# Mutating a minibinder against a four-helix bundle protein

The starting design was a 65-residue minibinder that laid its first helix along a four-helix bundle protein from Bacteroidota, with some support from its second helix. All structures and binding outcomes described here were computed, and none was measured.

Target sequence: MTDQTRYKGFKDLQCWQEARILRQQITATAKKFPAEEKYLLQQQMIRAARSVTATIAEGYGRFTYADTRHFFIEARGSVAELLDHLTVAEDDQYLLSEQLTKLEVQCEKVFKLINGYISYLDNQRKGNMPANS

Starting binder sequence: QSSESEEEERAFEMAVLFQILDHIEFLIEKLEESGDDSPETQAKLADLREQKEQVQSDLEEVASQ

Predicted complex (target, then binder):
């Protein structure tokens, strides 16, 4: 019997775990927006939040640094998009100040974890890849 | 609050390194399971194993601070 106690994969990445938390928070928050936002800000925010986790998972499944990096950059971009959507929610006064700050802090946490991955590997490859001028 | 900031920075650095290590180990496992003995796959494995050693060394250094 193969002794596999846990699924090893993208769910073990802290950036994915924090992005899942962000996805849950964004979804719960956006669903409380006024009905006129259902197919506007609500849909845009939920779609962006789902893209962060899905794109991290896709990059994790790649076998080259270049492919992983490509998808992680896209996931980072979706976090930045969420940050912009939060400014729209702020402008329209859909969120209390404390809720907005909590979501922004979570976005920044996810952004930093993704970017830390990319930056560490970029620095290691630069040091180990003399042909990259 | 520089002491709390230093602990948060160290924890963040450990988190980044742990997720990289987990990913490298996954990739090594999948390439080994593929049964592909081509020179290209062997080169990828050698590179990944070198990266794993570097990440483990960096983790030990951060943990010892």
């Amino acid at each position: 019997m193969t002794d596999q106690t846990r699924y090893k994969g993208f769910k073990d990445l802290q950036c994915w775990q924090e992005a899942r938390i962000l996805r849950q928070q964004i979804t719960a928050t956006a669903k409380k927006f006024p009905a006129e936002e259902k197919y506007l800000l609500q849909q845009q925010m939920i779609r962006a939040a789902r893209s962060v986790t899905a794109t991290i998972a896709e990059g994790y499944g790649r076998f080259t640094y270049a492919d992983t990096r490509h998808f992680f950059i896209e996931a980072r971009g979706s976090v930045a998009e969420l940050l912009d959507h939060l400014t729209v929610a702020e402008d329209d006064q859909y969120l209390l100040s404390e809720q907005l700050t909590k979501l922004e802090v979570q976005c920044e946490k996810v952004f930093k974890l993704i970017n830390g991955y990319i930056s560490y590997l970029d620095n290691q490859r630069k040091g180990n890849m003399p042909a990259n001028s | 609050q520089s002491s709390e900031s230093e602990e948060e920075e160290r924890a963040f650095e450990m988190a980044v390194l742990f997720q990289i290590l987990d990913h490298i180990e996954f990739l090594i496992e999948k390439l080994e399971e593929s049964g592909d003995d081509s020179p290209e796959t062997q080169a990828k494995l050698a590179d990944l194993r070198e990266q794993k050693e570097q990440v483990q060394s960096d983790l030990e250094e951060v943990a010892s601070q």

At the centre of the interface, binder Gln19, Ile20 and His23 gathered around target Tyr117. To one side, binder Phe12 and Val16 rested on the target helix bearing Lys112, Leu113 and Gly116. To the other, binder Phe26 met target Tyr60, while binder Leu27, Lys30 and Leu31 lay against Phe63 in a target loop. Target Tyr120 touched both binder helices, through Leu17 and Ile20 on the first and Val55 and Asp58 on the second.

## The helical face around target Tyr117 and Tyr120

The first variant put leucine in place of binder Gln19 and underperformed the starting design in silico. Glutamine had rested against target Leu13, Cys15 and Tyr117 and hydrogen-bonded to the backbone of Cys15 and Leu113. Leucine cannot form those bonds, and its branched shape may have fitted too poorly to compensate. The variant could not be placed reliably on the target.

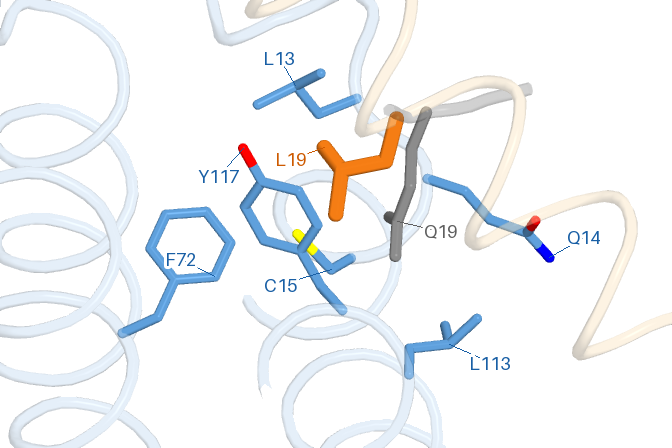
Leucine (orange) in place of binder Gln19 (gray), with target residues including Leu13, Cys15, Leu113 and Tyr117 in blue. Each close-up shows one of several predicted models, with close polar atoms joined by dashes; the description keeps to bonds found in a majority of the models.

With valine in place of Ile20, glutamate in place of His23 and arginine in place of Gln51, the predicted effect was negative. His23 had nestled among target Tyr60, Thr68 and Tyr117, hydrogen-bonding to Tyr117 and the Tyr60 backbone. Binder Ile20 had touched target Tyr117 and Tyr120, whereas binder Gln51 only grazed target Leu121. Losing the histidine was a plausible cause, but the mutations came together and the new binding position was uncertain.

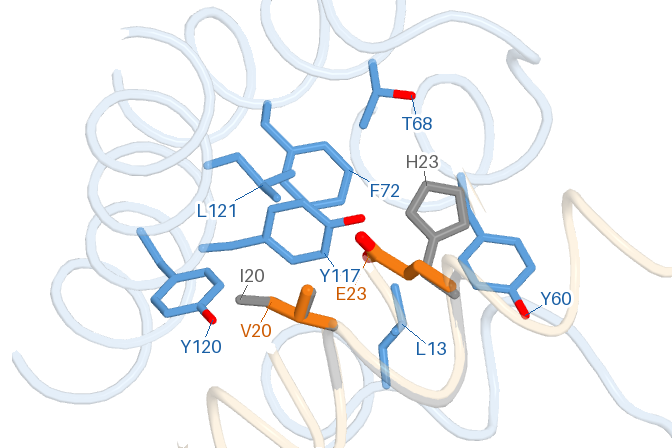
Glutamate in place of His23 and valine in place of Ile20, overlaid on the earlier pose near target Tyr60, Thr68, Tyr117 and Tyr120.

A variant combining methionine in place of Leu31, glutamate in place of Gln54 and serine in place of Asp58 was expected to hurt binding. Leu31 had leaned on target Phe63, Gln54 had brushed target Tyr120 and Gln124, and Asp58 had hydrogen-bonded to that same tyrosine. Serine may have been too short to keep the bond, though no dependable model of the complex emerged.

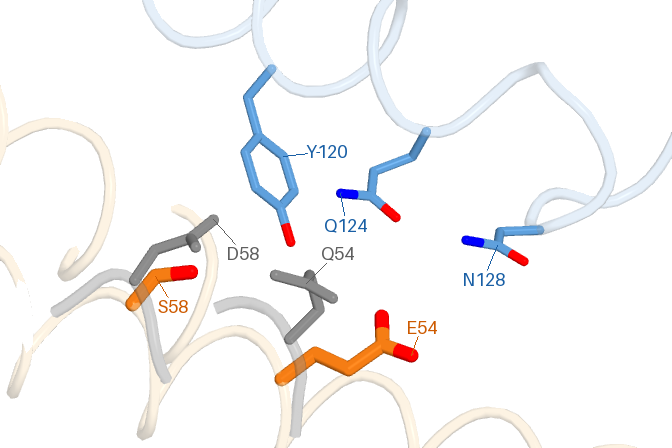
Serine in place of Asp58 and glutamate in place of Gln54, beside target Tyr120, Gln124 and Asn128.

Tyrosine in place of Phe12 had an essentially neutral predicted effect and was not kept. The ring still lay on target Lys112 and Leu113, and the tyrosine added a hydrogen bond to the Lys112 backbone. Meanwhile, binder Gln19 traded its bond to the backbone of target Leu113 for one to that of Gln14. An added hydrogen bond can be worth little when water could serve the same groups.

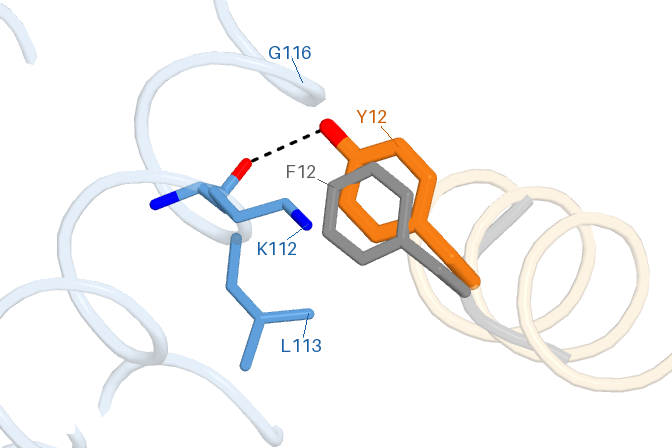
Tyrosine in place of Phe12, with target Lys112, Leu113 and Gly116.

Lysine in place of Gln19 underperformed in silico, leaving the binder's position unresolved. Glutamine's neutral amide, which had bonded to the target backbone at Cys15 and Leu113, can both donate and accept hydrogen bonds. Lysine can only donate, and its charge was probably unwelcome beside target Leu13 and Tyr117.

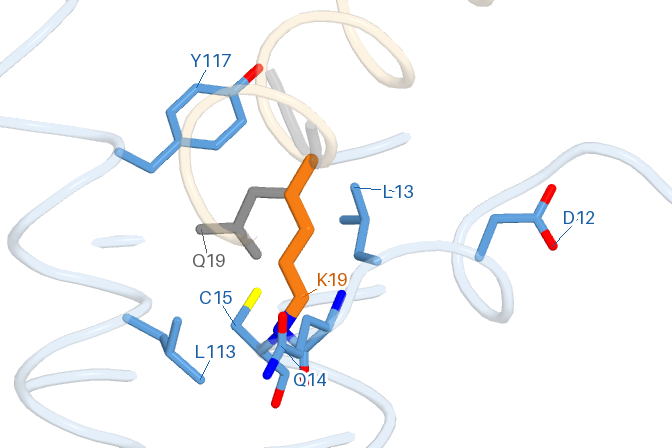
Lysine in place of Gln19, overlaid on the earlier pose near target Leu13, Cys15, Leu113 and Tyr117.

For leucine in place of Asp58, the predicted effect was negative. Aspartate had both touched and hydrogen-bonded to target Tyr120. The new contacts could not be established, but this lone mutation suggested that a polar partner suited the tyrosine better here than a hydrocarbon of similar shape.

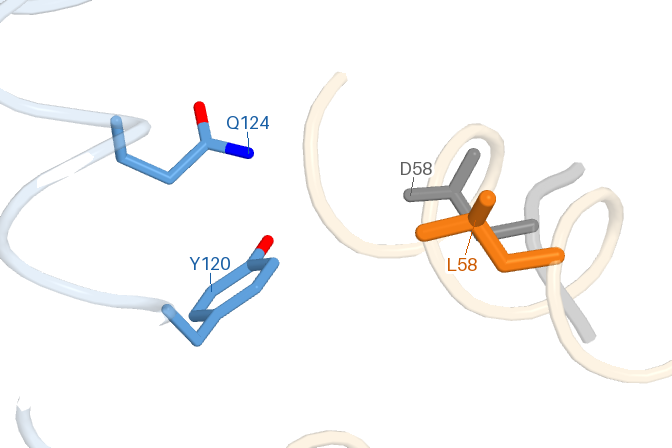
Leucine in place of Asp58, next to target Tyr120 and Gln124.

Valine in place of Ile20, glutamine in place of Lys30 and glutamate in place of Asp58 were together expected to hurt. The mutations involved contacts with target Tyr117, Tyr120 and Phe63, and no convincing arrangement was found. Glutamate kept aspartate's charge but may have overshot the bond to Tyr120, although no single mutation could be blamed. The starting design remained the current lead.

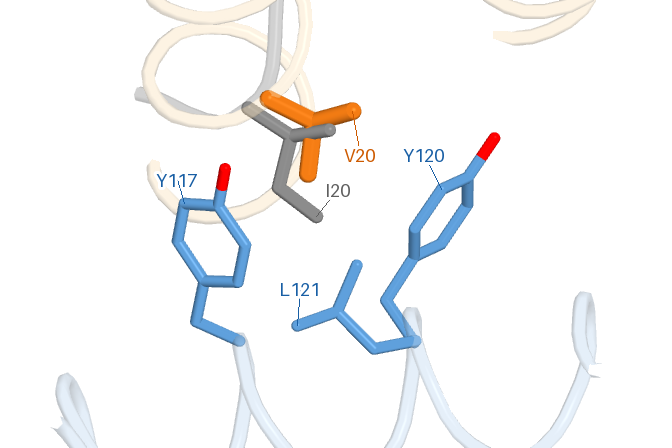
Valine in place of Ile20, with target Tyr117, Tyr120 and Leu121.

## The target's Cys15 patch and the stretch from Tyr60 to Phe63

The next variant carried arginine in place of Glu7, methionine in place of Gln19 and glutamine in place of Leu27, and it outperformed the current lead in silico by a wide margin. Methionine gave up the backbone hydrogen bonds but kept touching target Leu13, Cys15 and Tyr117 and extended its packing to Gln14 and Leu113. Its flexible, unbranched chain may have moulded to that surface. Binder Gln27 stayed against target Phe63 and added a hydrogen bond to the backbone of target Arg62. Binder position 7 made no lasting contact before or after. The credit could not be divided from this variant alone, and all three mutations were carried forward.

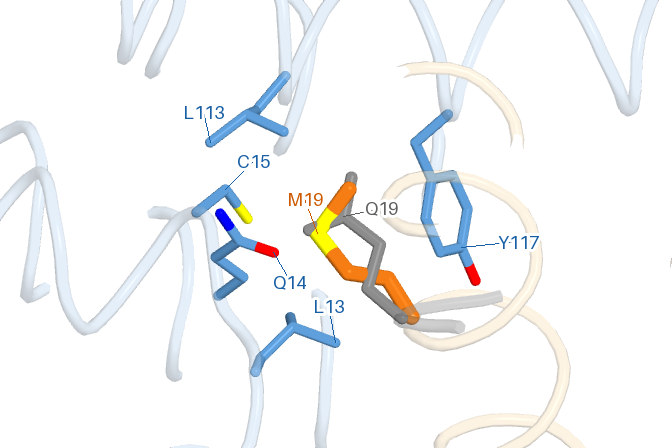
Methionine in place of Gln19, among target Leu13, Gln14, Cys15, Leu113 and Tyr117.

Glutamine in place of Lys30 performed about as well as the new lead in silico and was not adopted. Either side chain rested on target Phe63, suggesting that the contact relied on the carbon chain more than on the charge.

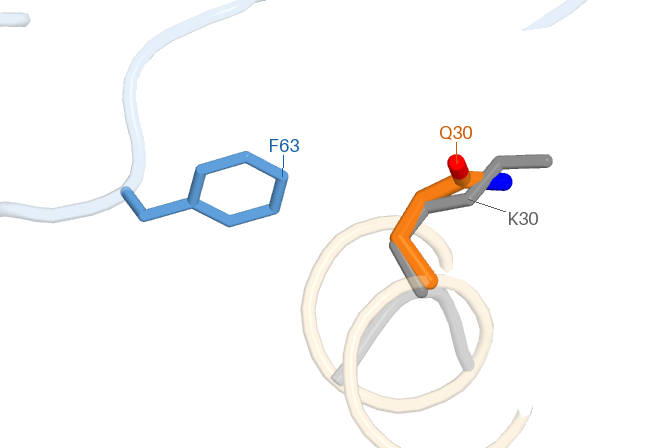
Glutamine in place of Lys30, beside target Phe63.

Aspartate in place of Phe26 was expected to hurt greatly. Phenylalanine had offered target Tyr60 a broad aromatic surface, which a small, charged side chain presumably could not replace. The variant had no well-defined seat on the target.

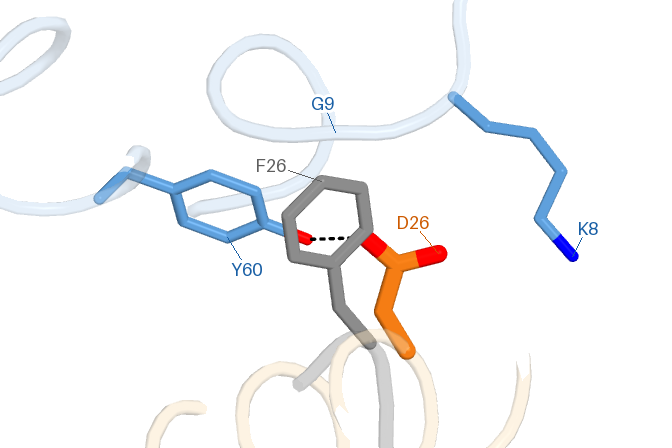
Aspartate in place of Phe26, with target Lys8, Gly9 and Tyr60.

## The target's tyrosines and the rim around them

The predicted effect of phenylalanine in place of Ile20 was strongly negative. Isoleucine had fitted against target Tyr117 and Tyr120. Aromatic rings often pair well, but this one may have been too bulky to let the helices meet, and no reliable complex was obtained.

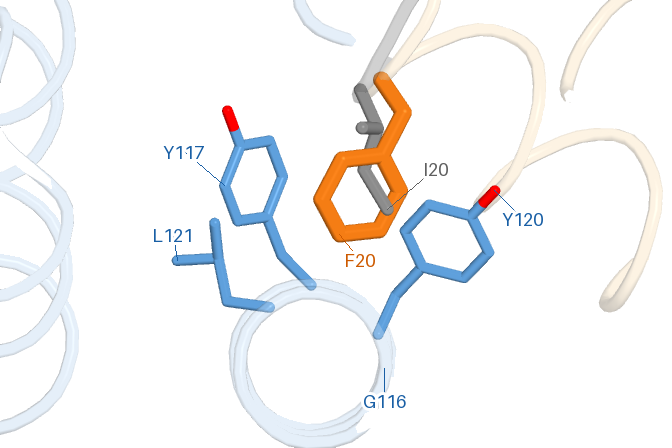
Phenylalanine in place of Ile20, near target Gly116, Tyr117, Tyr120 and Leu121.

Methionine in place of Ile20 also underperformed severely in silico, with its contacts left uncertain. Flexibility was evidently not enough, so the space beside target Tyr117 and Tyr120 seemed to call for a compact side chain that branches near the backbone.

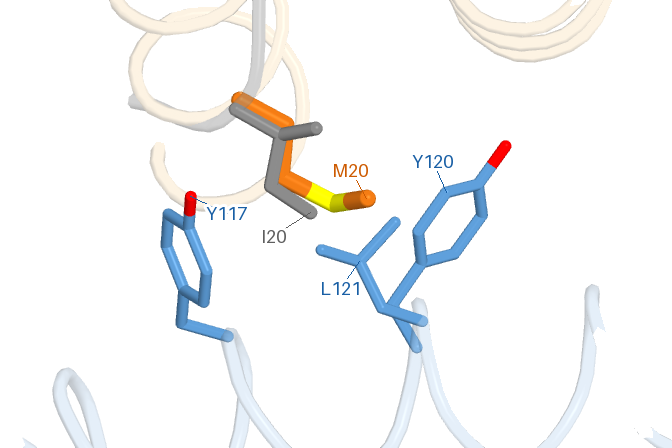
Methionine in place of Ile20, overlaid on the earlier pose with target Tyr117, Tyr120 and Leu121.

Isoleucine in place of Asp22, tyrosine in place of Lys30 and valine in place of Asp58 had a large negative predicted effect. Asp22 had sat near the like charge of target Asp12, but it had also hydrogen-bonded to target Tyr60. The variant removed the groups bonding to target Tyr60 and Tyr120 and enlarged the side chain facing target Phe63. Those changes may have outweighed any relief from repulsion, though their shares were unknown and the binder's placement was unclear.

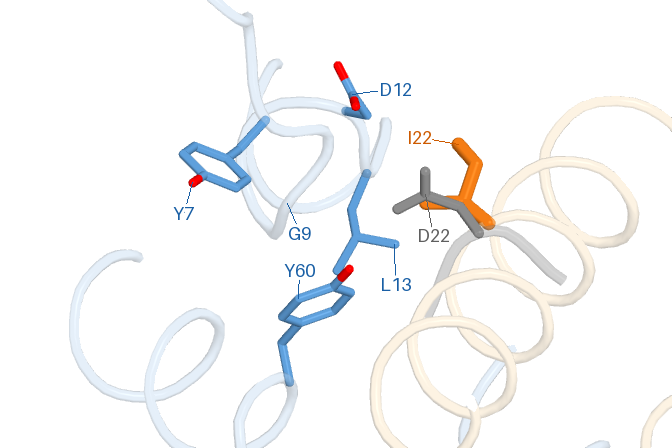
Isoleucine in place of Asp22, with target Tyr7, Asp12, Leu13 and Tyr60.

Aspartate in place of Phe12 was expected to hurt. It formed a salt bridge with target Lys112, and binder Asp22 gained one with target Lys8, but the contact with target Leu113 disappeared. Since tyrosine had been tolerated here, a ring covering that leucine appeared to be worth more than the charge pairs.

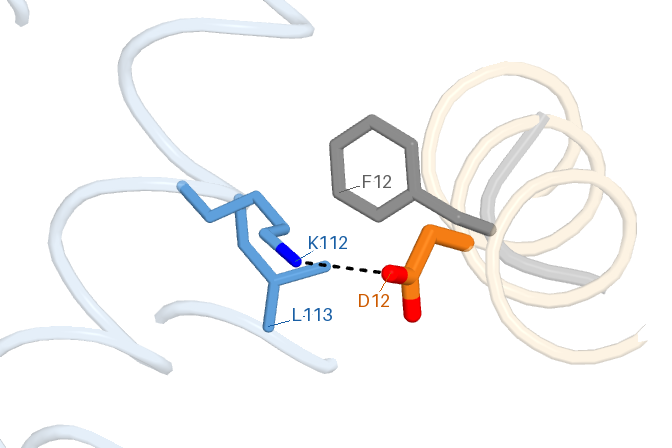
Aspartate in place of Phe12, beside target Lys112 and Leu113.

Valine in place of Ile20, on its own, outperformed the current lead in silico and was kept. It preserved the contacts with target Tyr117 and Tyr120, while binder Lys44 came to rest on target Phe63. Valine branches like isoleucine but is one carbon smaller, which may have let the binder settle more comfortably. The earlier variants containing it had probably suffered from their other mutations or from the different lead they were built on.

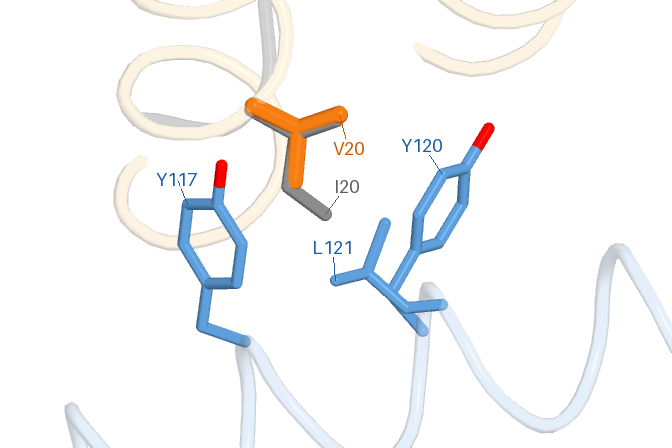
Valine in place of Ile20, alongside target Tyr117, Tyr120 and Leu121.

## The target's Phe63 loop and N-terminal segment

With isoleucine in place of Lys44, the predicted effect was positive, and this variant became the current lead. On the binder's second helix, lysine had touched target Phe63 and hydrogen-bonded to its backbone. Isoleucine lost the bond but lay against both Phe63 and Thr64, suggesting that nonpolar cover suited this part of the loop. Changes elsewhere may also have mattered: binder Asp47 gained a salt bridge with target Arg125, and binder Glu25 lost one with target Lys8.

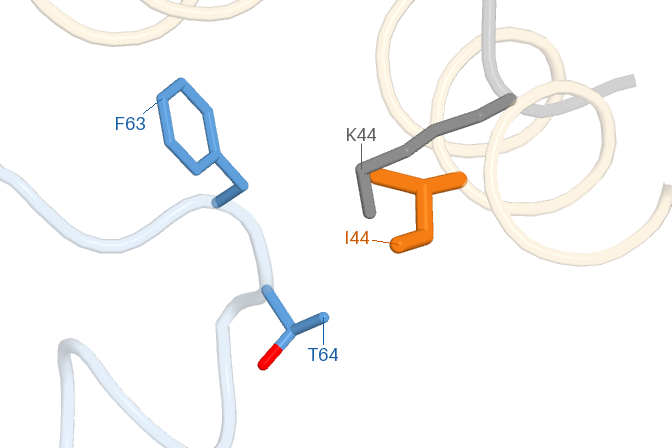
Isoleucine in place of Lys44, with target Phe63 and Thr64.

Glutamine in place of Met19, a return to the original residue, underperformed in silico. Hydrogen bonds to the backbone of target Cys15 and Leu113 came back, but packing against Leu13 and Leu113 was lost. This variant isolated position 19 and indicated that methionine itself contributed, probably through its broader nonpolar contact.

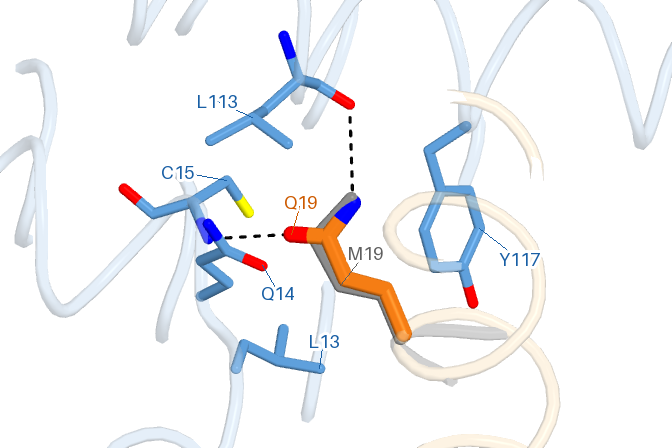
Glutamine in place of Met19, among target Leu13, Gln14, Cys15, Leu113 and Tyr117.

Glutamate in place of Met19 was expected to hurt severely. It still touched target Leu13 and Gln14 and bonded to the Gln14 backbone, but lost Cys15, Leu113 and Tyr117. Binder Phe12 gained contact with target Gly116, while the salt bridge from binder Asp47 to target Arg125 broke. Together with the lysine variant, this suggested that the patch tolerated neither charge well.

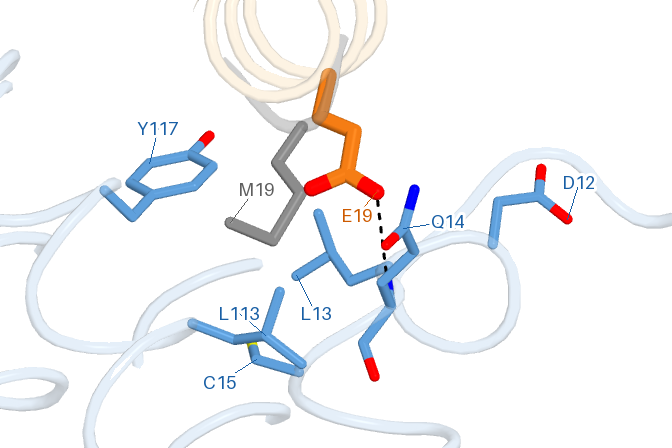
Glutamate in place of Met19, near target Asp12, Leu13, Gln14, Cys15, Leu113 and Tyr117.

Tyrosine in place of Phe26 was expected to make little difference, and the current lead stood. The ring stayed on target Tyr60 while its other contact shifted from target Lys8 to Gly9. Set beside the aspartate result, this pointed to the aromatic ring as the useful feature.

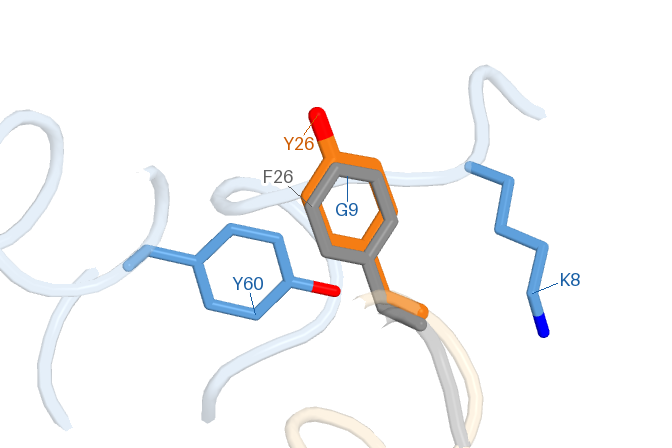
Tyrosine in place of Phe26, with target Lys8, Gly9 and Tyr60.

## The interface as a whole

The best design carried arginine in place of Glu7, methionine in place of Gln19, valine in place of Ile20, glutamine in place of Leu27 and isoleucine in place of Lys44. It far outperformed the starting design in silico, and its interface was predicted with confidence.

Final binder sequence: QSSESEREERAFEMAVLFMVLDHIEFQIEKLEESGDDSPETQAILADLREQKEQVQSDLEEVASQ

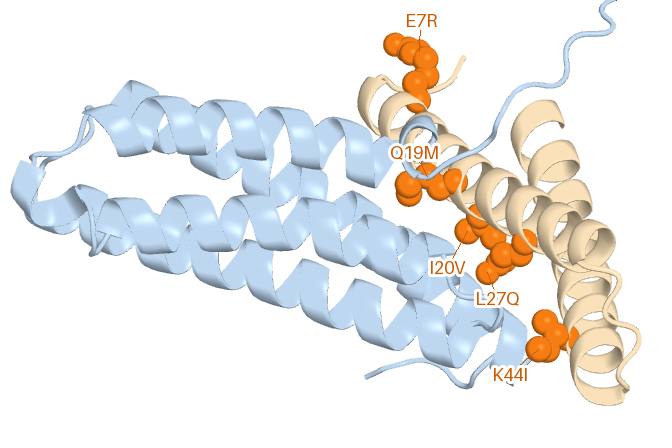
The final complex, with the target in pale blue, the binder in pale orange and the side chains that differ from the start as orange spheres.

At the centre, the predictions favored a flexible, nonpolar methionine at binder position 19, reaching across target Leu13, Cys15 and Leu113, and a small, branched valine at position 20 against target Tyr117 and Tyr120. On the flanks they favored aromatic rings at binder positions 12 and 26, over target Leu113 and Tyr60 respectively, and isoleucine at position 44 on the target's Phe63 loop. Binder position 30 accepted either lysine or glutamine.

Among the binder's polar residues, the predictions favored keeping Asp58 as a partner for target Tyr120. The best design also held hydrogen bonds from binder Asp22, His23 and Gln27, although none of these was varied alone. The predictions argued against leucine or a charge at position 19, a long or bulky side chain at position 20, and aspartate in place of either ring, even where it brought a new salt bridge.